The target is a putative methyltransferase of the YaeB family from Pseudoramibacter alactolyticus, possibly a single domain of it. The site is a patch of strands bordered by loops and a little helix.

Target sequence: MTTITCQPIGIIRTAFTSRENTPRGVAAQNACGVIQMDPQYREAMADMHPGERYLVLFYFDRAKGFAQTVPIHGDGPMTGLFSTRAPNRPNPIGLTAITVESITDTQIAFRGADMMDGTPVLDIKPL

Starting binder, 64 residues: MTSKEKFIAALKELLKDEEFDPSLINKMKATDEDGNLLDEPAFMFVVNDKVYEFKGGKLEVIER

Predicted complex (target, then binder):
């Protein structure tokens, strides 16, 4: 099977520097962040506007290894990995719906930040 | 003073002799720790390897 390589298109900037301080689920719905886009994609972001919703695909760059089953919420029943959003997975790809708040040059300010500061962005798609 | 003016003042105090462009400050809705929307906006200034967040009258500085 061939290896697939992705190039990050930007970096998440948030106030969350540890996993413990990073909001999840409903608690993250209005948490703030900024995507610093690589300037080469300035034209690709041209039609993004405040109030619009997007899916951000990002990489859990601090995740190591995985198990095929995990306990839900840390202490719940063992659940197959692909029925969870656990960051430790074969390809630690995360996805989160965000709402654009403002765009300043190549920075996208958004709500819905459930990512640690420095998280690489892989892709952005409209919701 | 508005929340944005308070943030700019705090940044000037923190950065002292460093110049920064206030027009690059990001404005967004603010929430408390439980996710409830606040009346006052939050602000983030992102430059190089640092993030400055002003929310609820508090300045936080994060360095990667």

All structures and outcomes here are predictions, untested by experiment. Each candidate is made from the template, the best design so far, and compared with it.

Q: The starting binder has no reliable placement, so its strand residue V51 has no known partner. What does V51→Y do?

A: It is expected to hurt. The binder still finds no settled position, leaving no contacts to explain why.

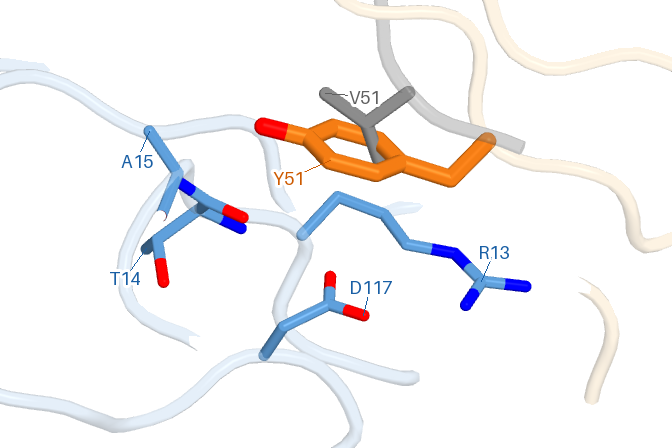
V51→Y near target R13, A15 and D117, with the old side chain gray, the new one orange and target residues blue. In every panel, a dashed line is a polar contact in that particular model; the text goes by what most predictions agree on, which may be fewer bonds.

Q: The binder's loop residue L37 also lacks a defined partner. What about L37→E?

A: This is computed to be favorable and becomes the template, which now has a defined placement. E37 makes no lasting target contact, so the benefit is probably indirect, perhaps from putting a charge on an exposed loop.

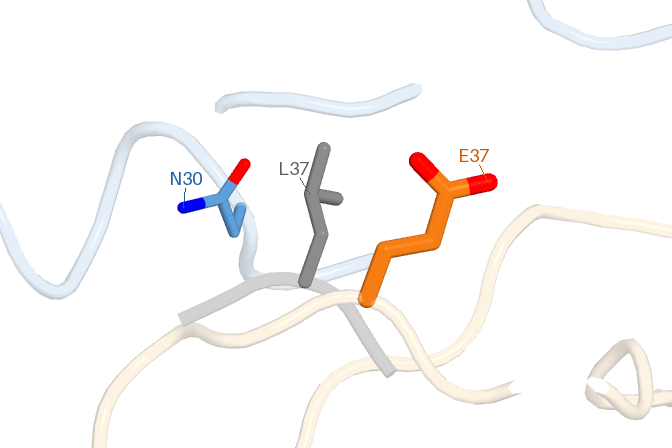
L37→E near target N30.

Q: In the binder's loops, K29 hydrogen-bonds through the backbone to target E101 and sits near the like-charged R111, while D49 makes a backbone bond to target R13. What follows from K29→Q with D49→R?

A: The pair is expected to hurt badly, and the placement is lost. An arginine beside target R13 could be repelled, but neither replacement is tested alone.

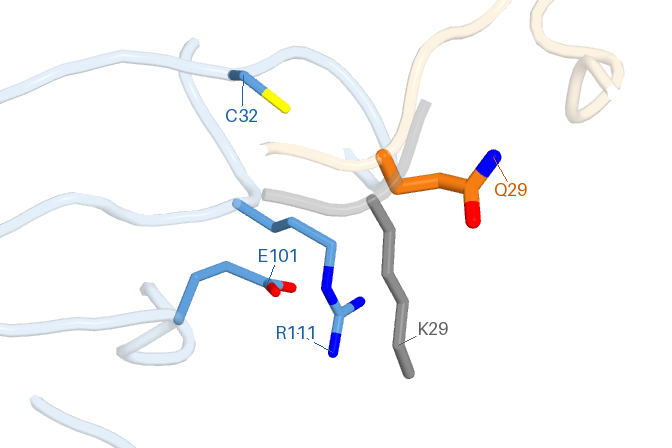
K29→Q near target C32, E101 and R111.

Q: The binder's last residue, R64, rests against target D117 in a salt bridge. How does R64→Y fare?

A: It is computed to be strongly unfavorable. The binder no longer docks convincingly, plausibly because neutral tyrosine cannot supply the charge pairing.

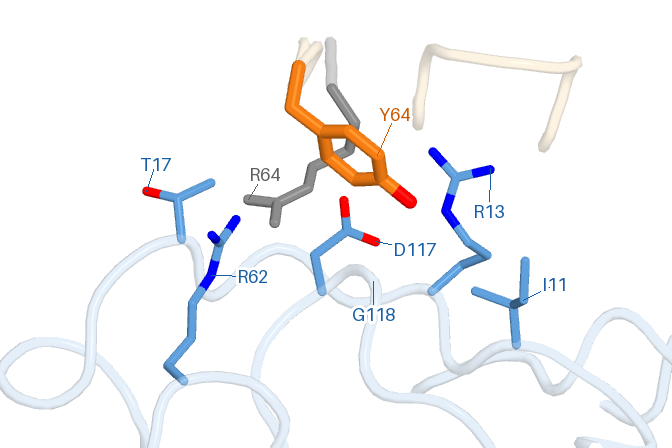
R64→Y near target R13, R62 and D117.

Q: The binder's loop residue L24 leans on target T104. What happens with L24→N?

A: The replacement is expected to hurt, and the docking becomes uncertain. Asparagine's short polar side chain may suit this loop poorly.

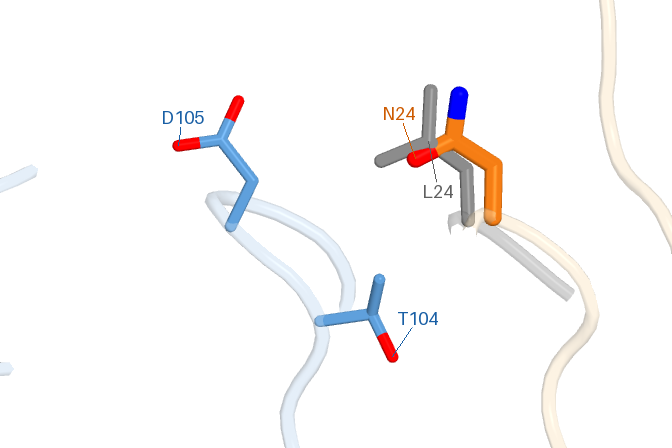
L24→N near target T104 and D105.

Q: Binder T31, in a loop, lies against target N30. What does T31→Y bring?

A: It is expected to help greatly and is carried forward. Y31 touches both N30 and R111 of the target, and binder K29 is no longer close to R111. An aromatic ring makes a good surface for arginine to lie on, and the eased repulsion may contribute.

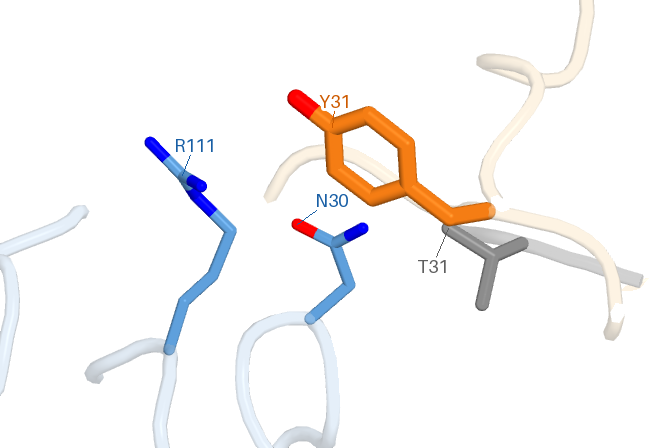
T31→Y with target N30 and R111.

Q: Binder G35, also in a loop, only grazes target N30. What about G35→N?

A: It is computed to be about neutral, so the template keeps glycine. N35 hydrogen-bonds to target N30 and the backbone of target V26, and touches target Q29. These exposed bonds may merely replace bonds to water.

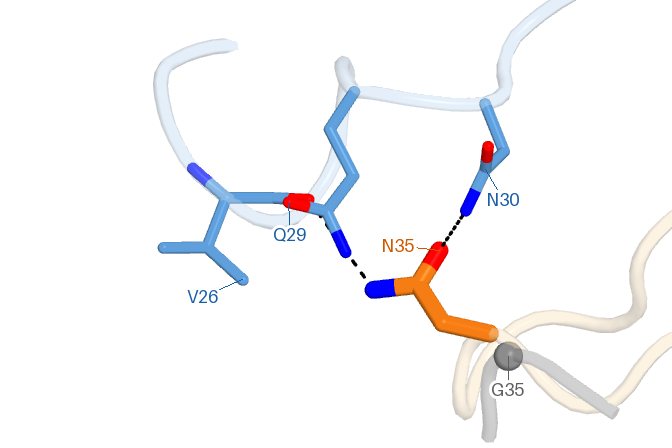
G35→N with target V26, Q29 and N30.

Q: Binder L24 contacts target T104, and the binder's strand residue N26 touches target V34 and A109 while hydrogen-bonding to T104 and Q107. What comes of L24→D with N26→I?

A: Together they are computed to be very unfavorable, leaving no trustworthy placement. Isoleucine cannot make side-chain hydrogen bonds, and aspartate adds charge near target D105. Either could be responsible.

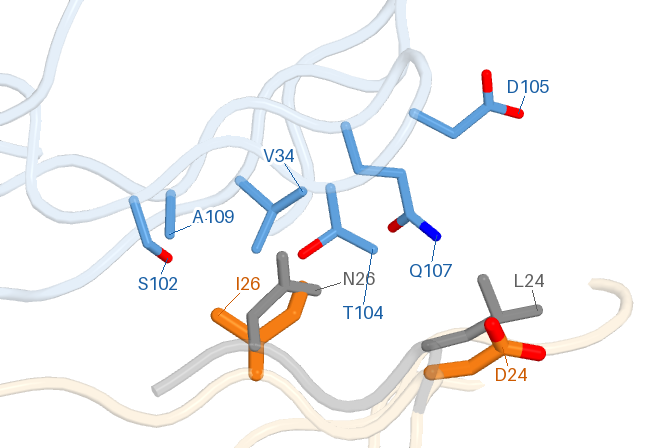
N26→I and L24→D near target V34, T104, D105 and Q107.

Q: The binder's strand residue E60 just brushes target A15. How does E60→F do?

A: It is expected to hurt considerably. F60 finds no consistent partner, and losing so faint a contact hardly explains the result.

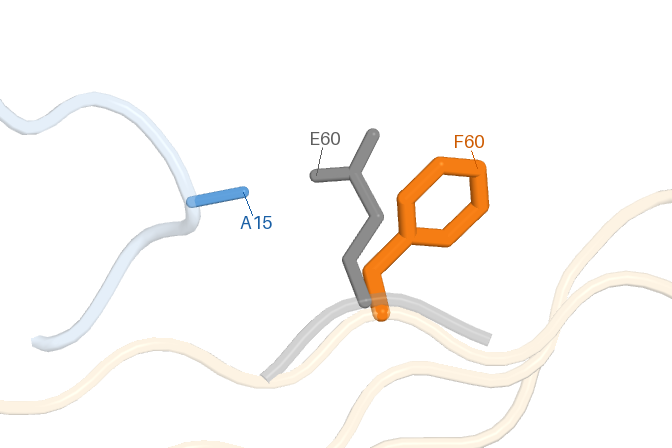
E60→F near target A15.

Q: Binder I25, in a loop, lightly touches target T104, and binder K50, in a strand, lightly touches target R13. What about I25→H with K50→E?

A: The combination is computed to be strongly unfavorable, and the binder loses its position. Such marginal contacts do not explain this, though either residue might support the binder's own fold.

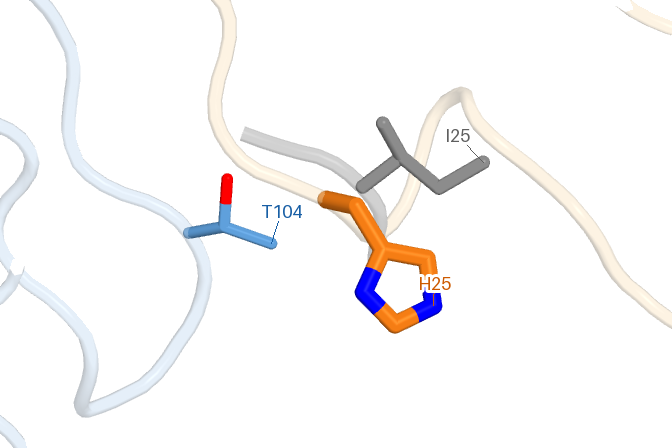
I25→H near target T104.

Q: The binder's strand residue V46 nestles against target R13 and V34, with a backbone hydrogen bond to Q107. What does V46→F do?

A: It is expected to hurt severely. No dependable complex remains, suggesting that the ring is too large for the space.

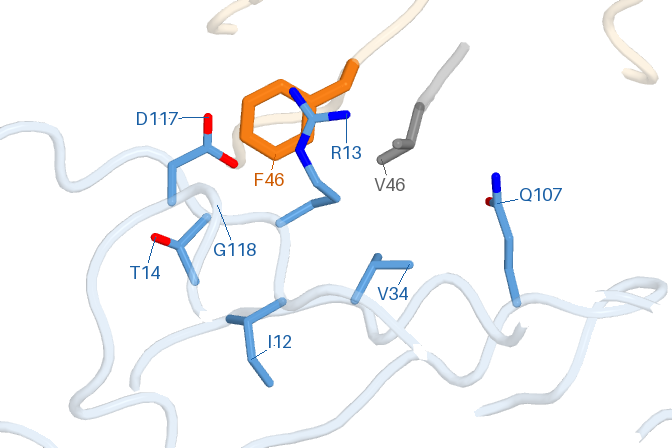
V46→F, laid onto the earlier design's pose, near target R13, V34 and Q107.

Q: Binder N26 meets target V34 and A109 and hydrogen-bonds to T104 and Q107. What follows from N26→H?

A: This is expected to help, and it joins the template. H26 hydrogen-bonds to target S102 and Q107 and lies against T104, Q107 and A109. Binder M28 gains contact with target A109, and binder E60 with target A15, while binder L24 loses its hold on T104 and binder K27 its backbone bond to S102. Histidine probably suits this polar patch by combining hydrogen bonding with a broad, flat face.

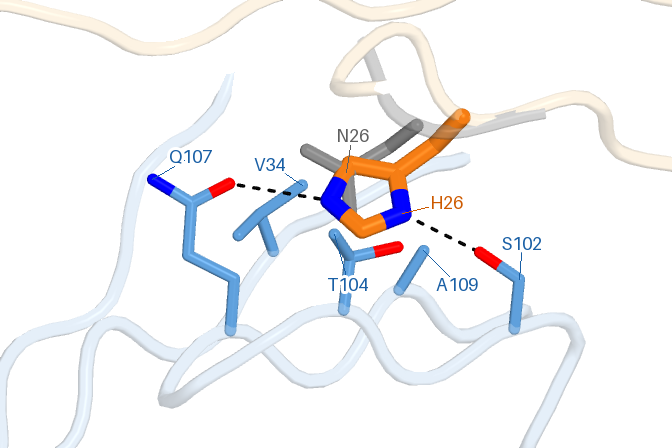
N26→H with target S102, T104, Q107 and A109.

Q: Binder K29 now lies against target E101 as well as making its backbone bond, and binder V46 still contacts target R13, V34 and Q107. What about K29→Q with V46→I?

A: The pair is computed to be highly unfavorable. Binder Q29 retains only the backbone bond to E101. I46 touches the same three target residues but loses the backbone bond to Q107, and binder E60 leaves target A15. Gains elsewhere, including a salt bridge from binder D49 to target R13, evidently do not compensate. The blame cannot be divided between the replacements.

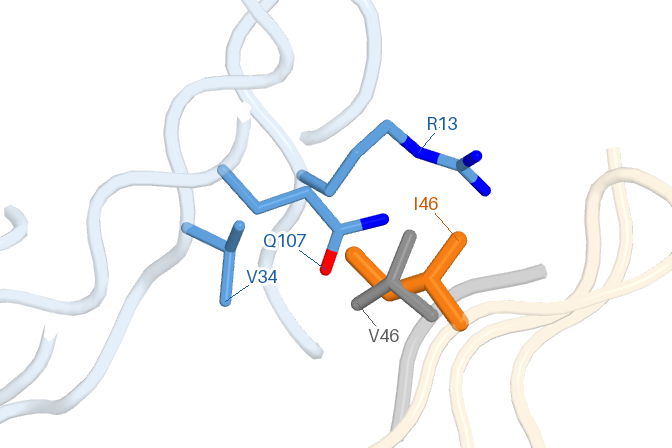
V46→I with target R13, V34 and Q107.

Q: What does V46→L do alone, in that same binder position against target R13, V34 and Q107?

A: It too is expected to hurt badly. L46 touches target R13, Q36 and Q107, giving up V34 and the backbone bond. Despite new contacts around target T104, the binder's K29, M44 and E60 lose their packing against target E101, C32 and A15, respectively. Anything larger than valine seems to push the interface out of alignment.

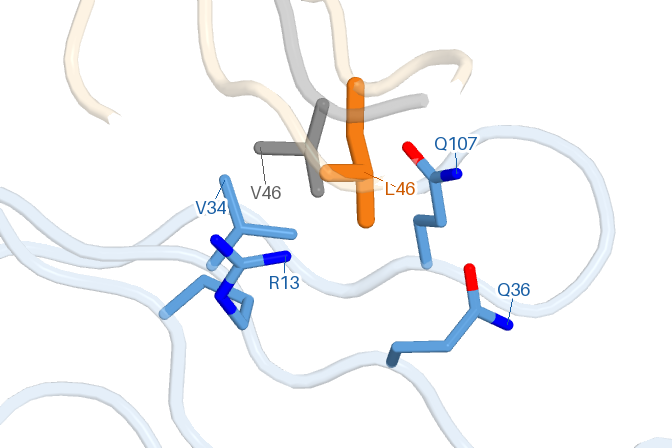
V46→L with target R13, V34, Q36 and Q107.

Q: In this template, binder V51 rests on target R13. How does V51→S fare?

A: It is computed to be very unfavorable. S51 has no stable partner, binder D49 loses its backbone bond to R13, and binder M44 leaves target C32 and G33, although bonds to target T104 appear. With tyrosine also faring poorly, a compact nonpolar group seems to fit best beside the arginine.

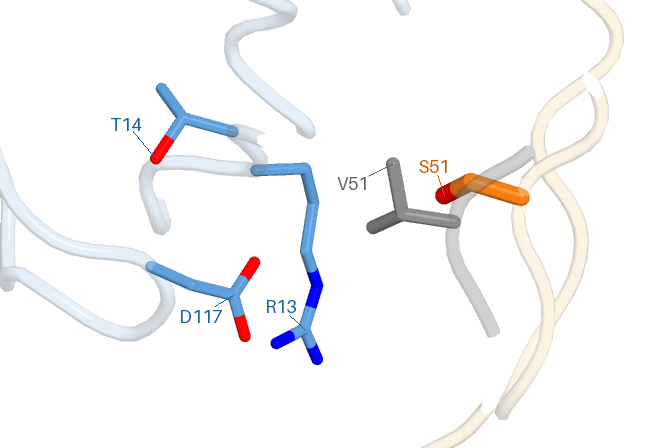
V51→S near target R13, T14 and D117.

Q: The binder's strand residue M28 lies across target C32, E101 and A109, while binder K50 skims target R13. What comes of M28→Y with K50→Y?

A: These are expected to hurt greatly, and the binder has no clear placement. A rigid ring may not fit where flexible methionine does, but the replacement at 50 could matter too.

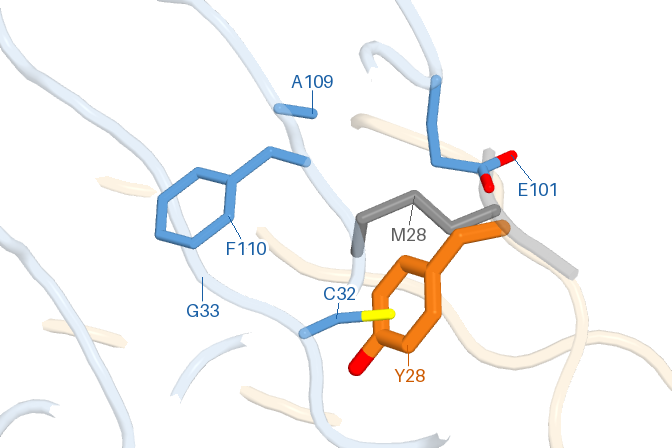
M28→Y near target C32, E101 and A109.

Q: Binder L24 now only grazes target T104, and the binder's strand residue I62 sits against target A15 and T17. What about L24→Q with I62→V?

A: The pair is computed to be favorable, and both enter the template. Q24 makes no persistent target contact. V62 keeps A15 and T17 and adds target D117, while binder H26 gains a hydrogen bond to T104. The smaller valine may let the strand settle closer, though neither replacement can take sole credit.

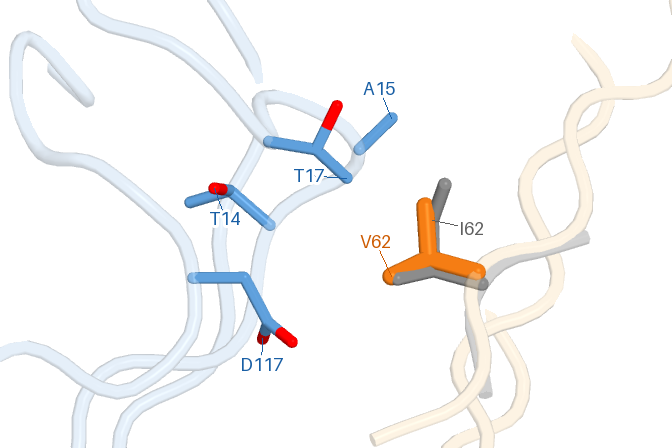
I62→V with target A15, T17 and D117.

Q: The binder's loop residue S23 makes glancing contact with target T104. What does S23→T do?

A: It is expected to make no real difference, and serine stays. T23 is equally peripheral, so its extra methyl group probably has little to meet.

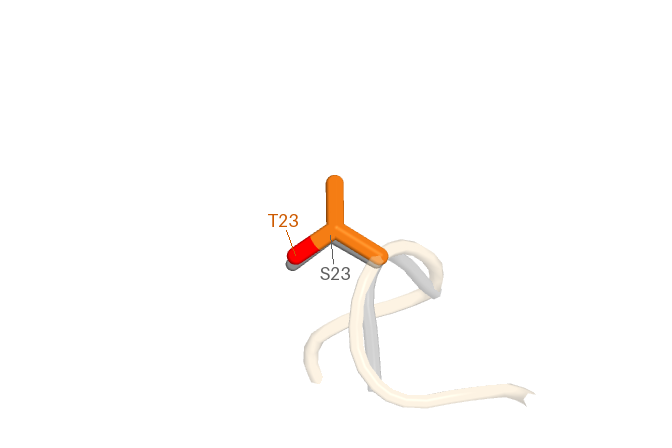
S23→T, with no target residue close enough to be drawn.

Q: Binder H26 hydrogen-bonds to target S102, T104 and Q107 and lies against all three and A109. What happens on reversion, H26→N?

A: It is computed to be unfavorable, so histidine stays. N26 bonds to T104 and Q107 and touches target V34 and A109. The bond to S102 passes to binder K27's backbone, and binder E60 loses target A15. Histidine's wider coverage again seems the likely advantage.

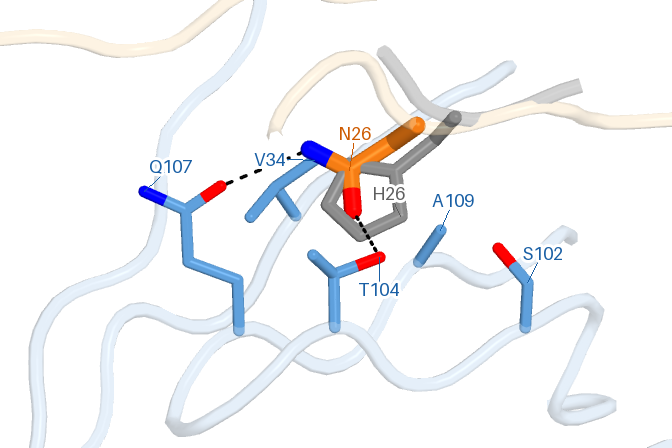
H26→N with target V34, S102, T104, Q107 and A109.

The best design overall carries L24→Q, N26→H, T31→Y, L37→E and I62→V. Its interface is predicted with confidence and is computed to be far more favorable than the start's.

Final binder: MTSKEKFIAALKELLKDEEFDPSQIHKMKAYDEDGNELDEPAFMFVVNDKVYEFKGGKLEVVER

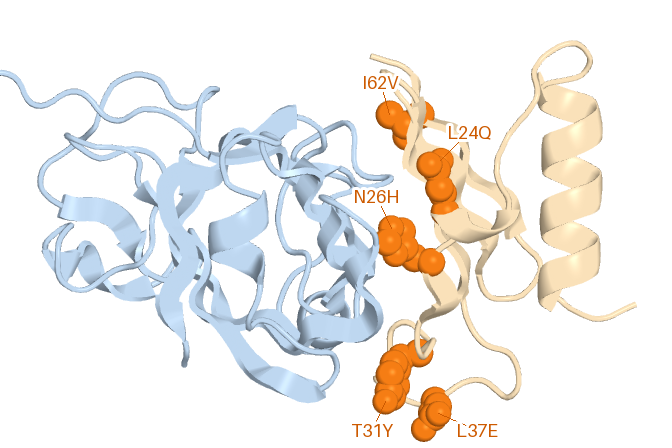
The final complex, with the target pale blue, the binder pale orange and side chains that differ from the start as orange spheres.

What does this target want? The predictions favor a hydrogen-bonding ring, histidine, at binder position 26 against target S102, T104 and Q107, and an aromatic at 31 against target N30 and R111. They favor compact valines at 46, on target R13 and V34, and at 51, on R13. Valine at 62, facing target A15, T17 and D117, is favored as part of a pair.

The binder's M28 and M44 cover the surface around target C32, while backbone bonds link binder K29 to target E101, V46 to Q107, and N48 and D49 to R13. Binder R64 is best kept beside target D117, although it ends up near target R13 and R62 and without its earlier salt bridge. Glutamate is preferred to leucine at binder position 37, apparently indirectly.

The predictions argue against enlarging 46, putting serine or tyrosine at 51, or placing aromatics at 60 or 64. Extra hydrogen bonds at the rim, as at 35, bring no computed gain.